Substitutions in a nanobody against a DUF6877 protein

Our target is a DUF6877 domain-containing protein from Limosilactobacillus.

Target sequence: MKDGTKRLRELMEEYDFPLEAIDDILYRLGLHFLSGGQPTDDYVWMQVRYFENLVKFGKVARKEKVK

Starting nanobody, numbered sequentially rather than by an antibody scheme: QVQLQESGGGLVQAGGSLRLSCAASGTTFIILLAGWYRQAPGKERELVASITFNGRTDYADSVKGRFTISRDNAKNTVYLQMNSLKPEDTAVYYCAVFVVDISRGGALTAYWGQGTQVTVSS

Every structure and binding outcome here is a computed prediction, and none has been checked by experiment.

1. We begin with R56Q/L108S, which is expected to be a far weaker binder than the starting design. Originally, Arg56 in CDR2 forms salt bridges with the target's Asp23 and Asp24, and Leu108 in CDR3 rests against target Thr5. The variant gives up both a charge and a hydrophobic side chain and cannot be placed reliably, so we cannot apportion the blame. The starting design remains our incumbent, the best so far.

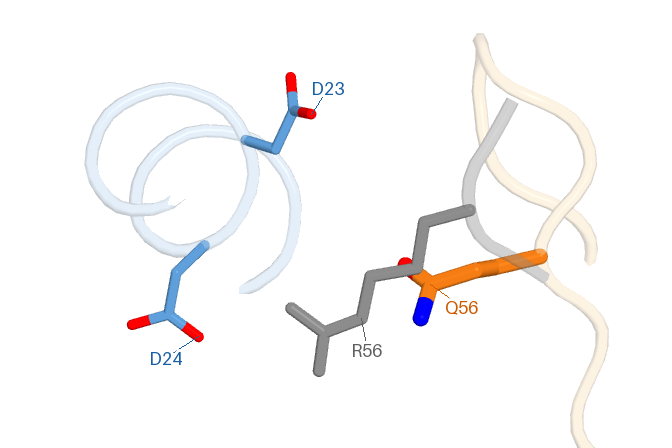
R56Q beside target Asp23 and Asp24, with the old side chain in gray, the new one in orange and the target's residues in blue. Only one of the repeated predictions is pictured each time, with dashes for its possible hydrogen bonds; the text follows the consensus of the predictions, so the two can differ.

2. Next comes F98L in CDR3, and the prediction is a far weaker binder. The nanobody's Phe98 lies across the target's Leu29, Gly30 and Phe33, while leucine yields no dependable model of the complex. Glycine leaves a hollow on a helix surface, and with these neighbours a smaller side chain may cover it poorly.

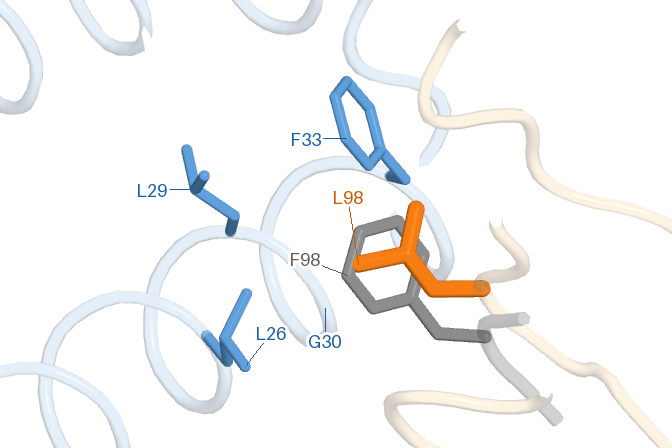
F98L near target Leu26, Leu29, Gly30 and Phe33.

3. With N54Y/D58T/A107E we expect a stronger binder, and it becomes the incumbent. In CDR2, Asn54 only grazes the target, whereas Tyr54 settles against its Leu19, Asp23 and Leu26. Binder position 58 trades a hydrogen bond to target Tyr27 for packing, and position 107 in CDR3 has no lasting contact either way. A ring covering exposed leucines is a plausible gain, but the three substitutions share the credit.

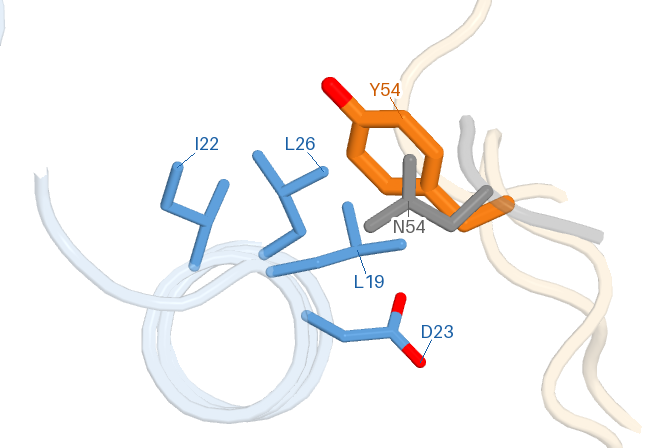
N54Y with target Leu19, Ile22, Asp23 and Leu26.

4. This step puts F98I/G106P into CDR3, giving what is expected to be a much weaker binder. In the incumbent, Phe98 covers the patch around target Gly30, and the backbone of Gly106 hydrogen-bonds to target Arg9. Isoleucine removes the ring and proline restricts the loop, so either might explain why no convincing complex emerges.

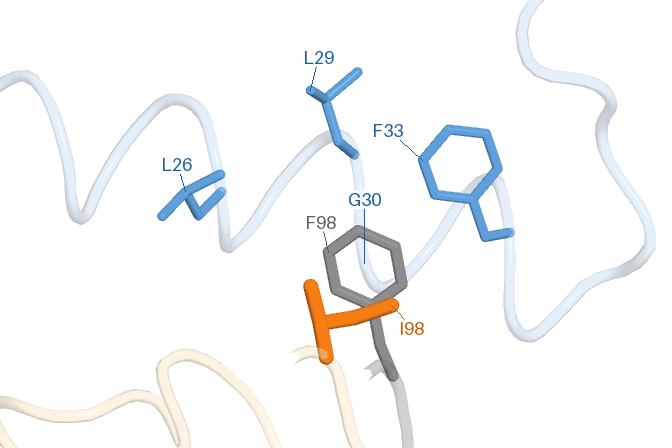
F98I beside target Leu29, Gly30 and Phe33.

5. R56L on its own is expected to bind about as well as the incumbent. Leucine loses the salt bridge to target Asp24 but still leans on Asp23, and the binder's Tyr54 picks up target Ile22. The charge therefore seems dispensable here, although with nothing gained overall, Arg56 stays.

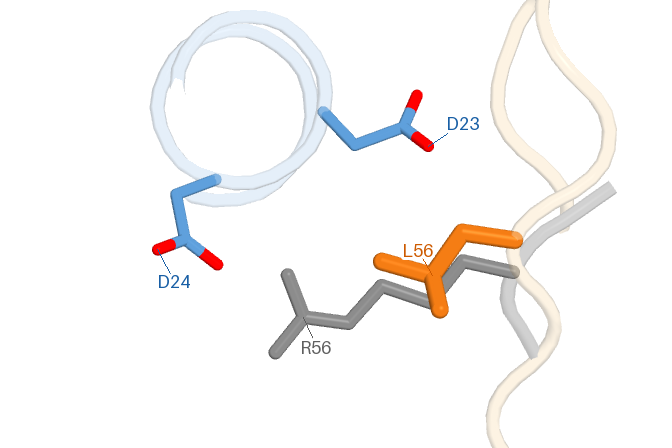
R56L next to target Asp23 and Asp24.

6. Now take L33M/S50E/G106I, predicted to be a far weaker binder. The incumbent's Leu33 in CDR1 sits against target Tyr27, Gly30 and Leu31, its Ser50 brushes that tyrosine, and its Gly106 bonds to target Arg9. The variant has no trustworthy placement. A carboxylate crowded against the interface or a stiffer CDR3 could be costly, but the effects cannot be separated.

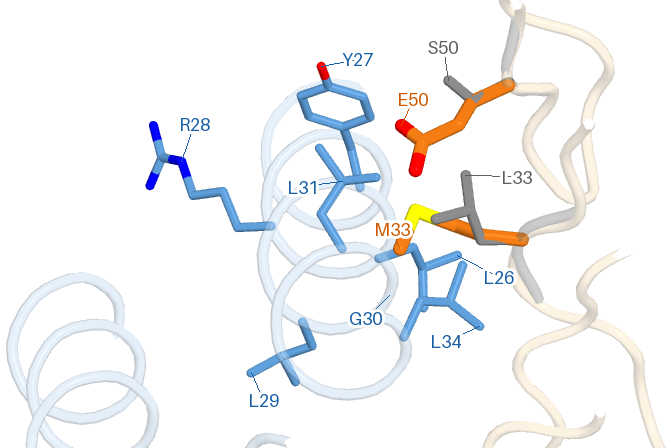
L33M and S50E, laid onto the earlier design's pose, near target Tyr27, Gly30 and Leu31.

7. L108M in CDR3 is expected to make a stronger binder. Leucine reaches only the target's Thr5, while methionine lies against Arg9 as well, and elsewhere the binder's Tyr54 gains target Ile22. The longer, flexible side chain probably suits the hydrocarbon stretch of that arginine. We carry Met108 forward.

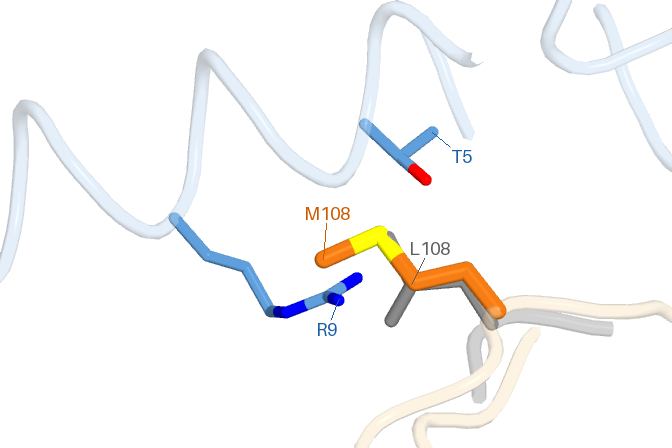
L108M with target Thr5 and Arg9.

8. We return to F98L, now on the new incumbent, and expect a weaker binder. Leu98 holds on to the target's Gly30 and Phe33 but lets go of Leu29. The binder's Ala110 also loses target Phe33, though its Leu47 gains target Leu31. In this setting leucine appears to cover the patch less fully, and Phe98 is retained.

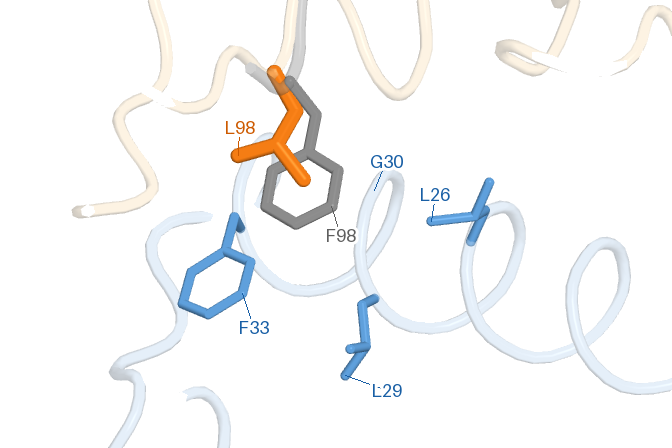
F98L facing target Leu29, Gly30 and Phe33.

9. For Y54F/F98G, the expectation is a far weaker binder. The incumbent's Tyr54 touches target Leu19, Ile22, Asp23 and Leu26, and its Phe98 spans target Leu29, Gly30 and Phe33. The new contacts are too uncertain to read. Deleting a whole side chain seems more disruptive than deleting a hydroxyl, but this step isolates neither.

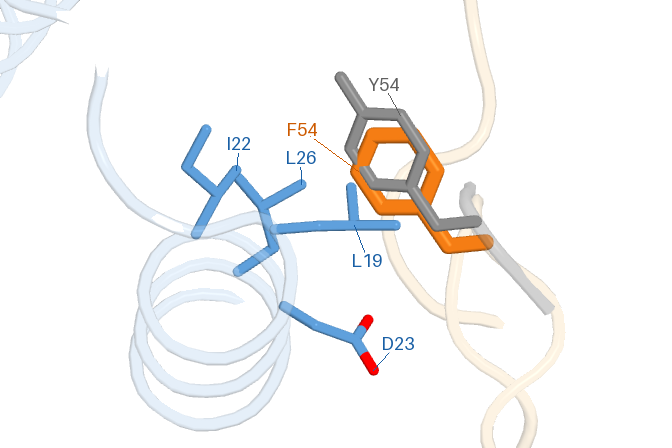
Y54F among target Leu19, Ile22, Asp23 and Leu26.

10. L32E/L33Q/V97F is expected to be a much weaker binder. The two CDR1 leucines cover target Leu26, Tyr27, Gly30 and Leu31, while Val97 in CDR3 hardly reaches target Leu34. No reliable arrangement is found for the variant. Polar groups probably suit this greasy surface badly, and the bulk of Phe97 may also disturb the nanobody itself.

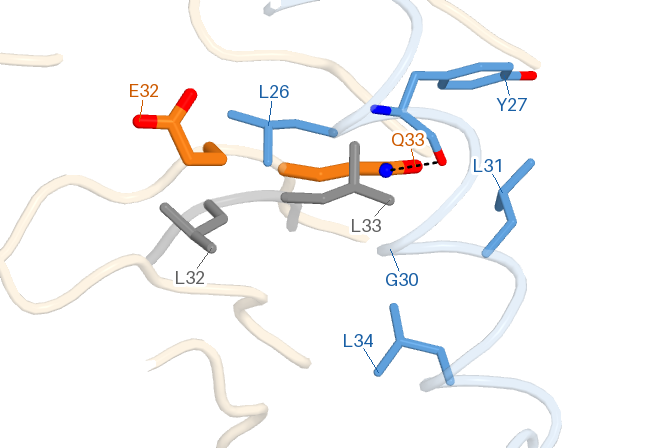
L32E and L33Q near target Leu26, Tyr27, Gly30 and Leu31.

11. The pair L33Y/T52K leaves predicted binding about unchanged, so the incumbent stands. In CDR2, Lys52 replaces a hydrogen bond to target Asp23 with packing on Asp23 and Tyr27 and a salt bridge to Asp24, and the neighbouring binder backbone now bonds to Asp23. However, the binder's Tyr33 keeps only target Tyr27, and its Tyr37 and Tyr54 lose target Leu34 and Leu26, respectively. Polar gains may be offsetting hydrophobic losses.

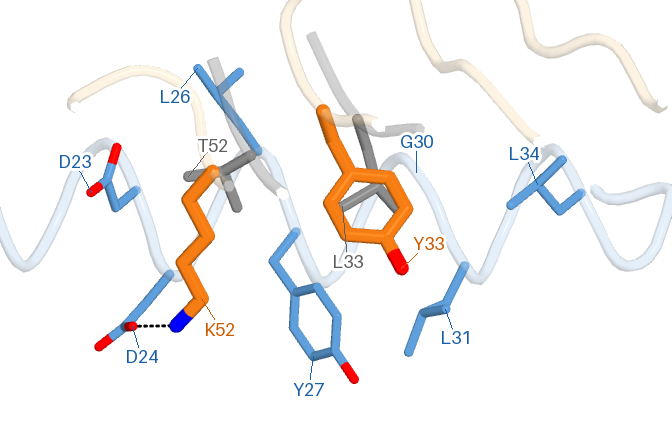
L33Y and T52K with target Asp23, Asp24, Tyr27, Gly30 and Leu31.

12. From L33V/R56T/Y111V we expect a weaker binder. The shorter Val33 touches target Leu26 and Gly30 but gives up Tyr27 and Leu31. Thr56 hydrogen-bonds to target Asp23 and lacks the bridge to Asp24, while Val111 in CDR3 loses a marginal contact with target Leu34. Since step 5 tolerates losing that bridge, thinner CDR1 packing is a reasonable, if unproven, suspect.

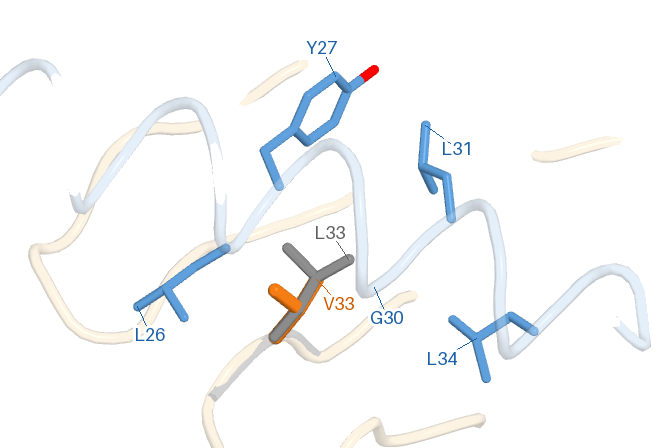
L33V beside target Leu26, Tyr27, Gly30 and Leu31.

13. F53L/T58N/T109L is expected to be a stronger binder and takes over as incumbent. In CDR2, position 53 still just skims target Leu26, and position 58 still rests on target Tyr27. Position 109 in CDR3 loses a faint contact with target Phe33. These contacts do not explain the improvement.

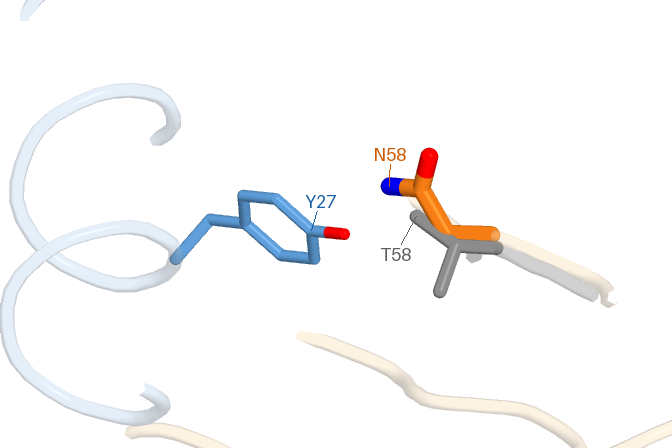
T58N next to target Tyr27.

14. Then comes Y54N/G106Y/M108L, for which the prediction is a weaker binder. Asn54 hydrogen-bonds to target Asp23 but abandons Leu19, Ile22 and Leu26. The backbone of Tyr106 bonds to target Arg9, and Leu108 keeps target Thr5. The added hydrogen bonds apparently fail to repay the lost hydrophobic cover, though undoing step 7 may also contribute.

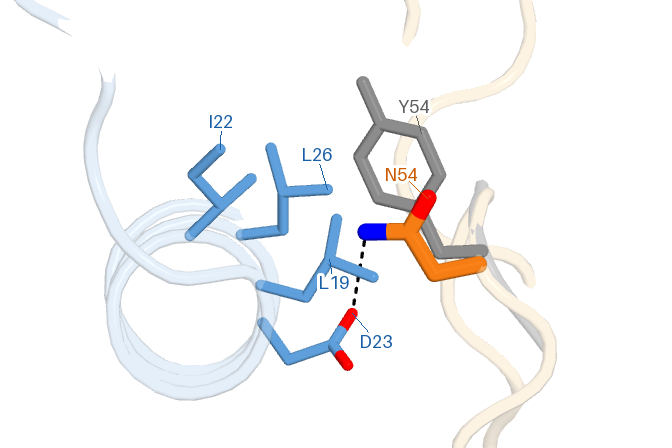
Y54N with target Leu19, Ile22, Asp23 and Leu26.

15. With L33F/F98L, we expect a stronger binder, and both substitutions are kept. The incumbent's Leu33 touches target Tyr27 and Gly30, and phenylalanine extends that reach to Leu31 and Leu34. Leu98 now preserves the contacts with target Leu29, Gly30 and Phe33. Because F98L alone is unfavorable in earlier designs, a larger CDR1 residue may be compensating for a smaller CDR3 residue over the same glycine.

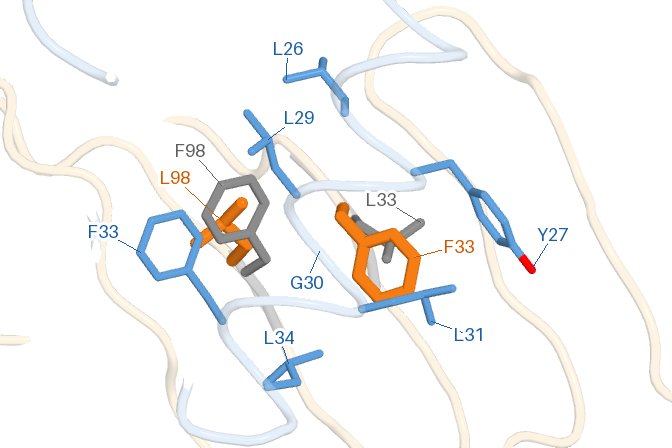
L33F and F98L around target Tyr27, Leu29, Gly30, Leu31, Phe33 and Leu34.

16. V100S/M108F, both in CDR3, is expected to be a stronger binder and becomes the incumbent. Position 100 makes no persistent contact before or after. Met108 at this stage touches only target Thr5, whereas Phe108 also lies against Arg9. Aromatic rings pair well with arginine, which may explain the gain, although Ser100 could act indirectly.

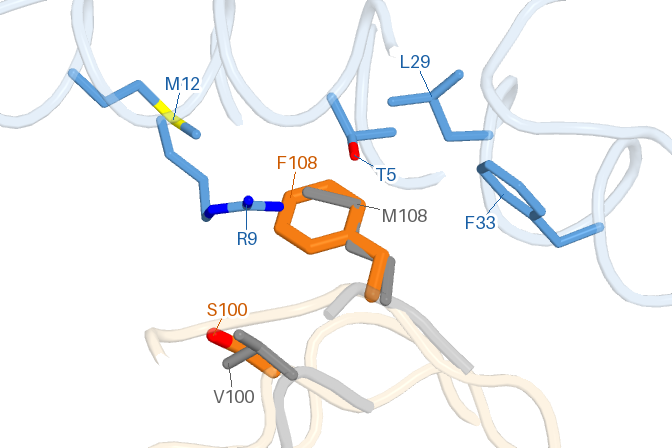
M108F and V100S with target Thr5, Arg9, Met12, Leu29 and Phe33.

The design from step 16 is the best overall and is expected to be a far stronger binder than the start. It carries L33F/F53L/N54Y/D58N/F98L/V100S/A107E/L108F/T109L.

Final sequence: QVQLQESGGGLVQAGGSLRLSCAASGTTFIILFAGWYRQAPGKERELVASITLYGRTNYADSVKGRFTISRDNAKNTVYLQMNSLKPEDTAVYYCAVLVSDISRGGEFLAYWGQGTQVTVSS

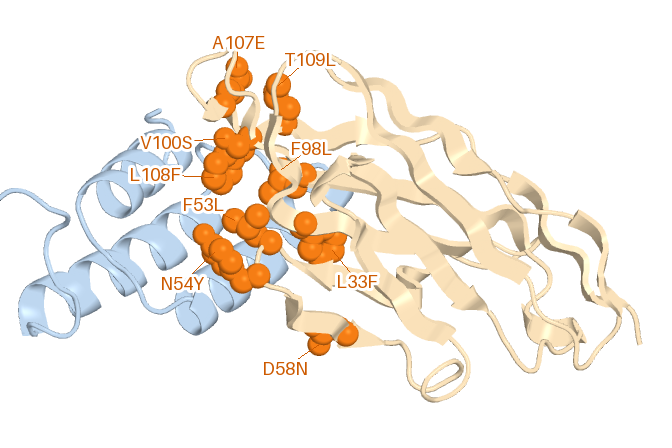
The whole final complex, with the target in pale blue, the binder in pale orange and side chains that differ from the start as orange spheres.

So what does this target want? The predictions favor hydrophobic cover over its helical face from Leu26 to Leu34. Binder positions 33 and 98 meet at target Gly30 and seem best chosen together, with phenylalanine at 33 and leucine at 98 preferred to the reverse. Around them, the binder's Leu32 covers target Leu26, and its Tyr37, Ala96, Ala110 and Trp112 enclose target Leu34.

The favored designs also place Tyr54 over target Leu19 and Ile22, and methionine or phenylalanine at 108 against target Thr5 and Arg9. The binder's Thr52 and CDR2 backbone hydrogen-bond to target Asp23, while the charge on its Arg56 appears optional.

The predictions argue against shrinking binder position 98 without added bulk nearby. More tentatively, since these substitutions come in groups, they disfavor glutamate at 32, glutamine or valine at 33, small polar residues at 54 or 108, and replacing Gly106.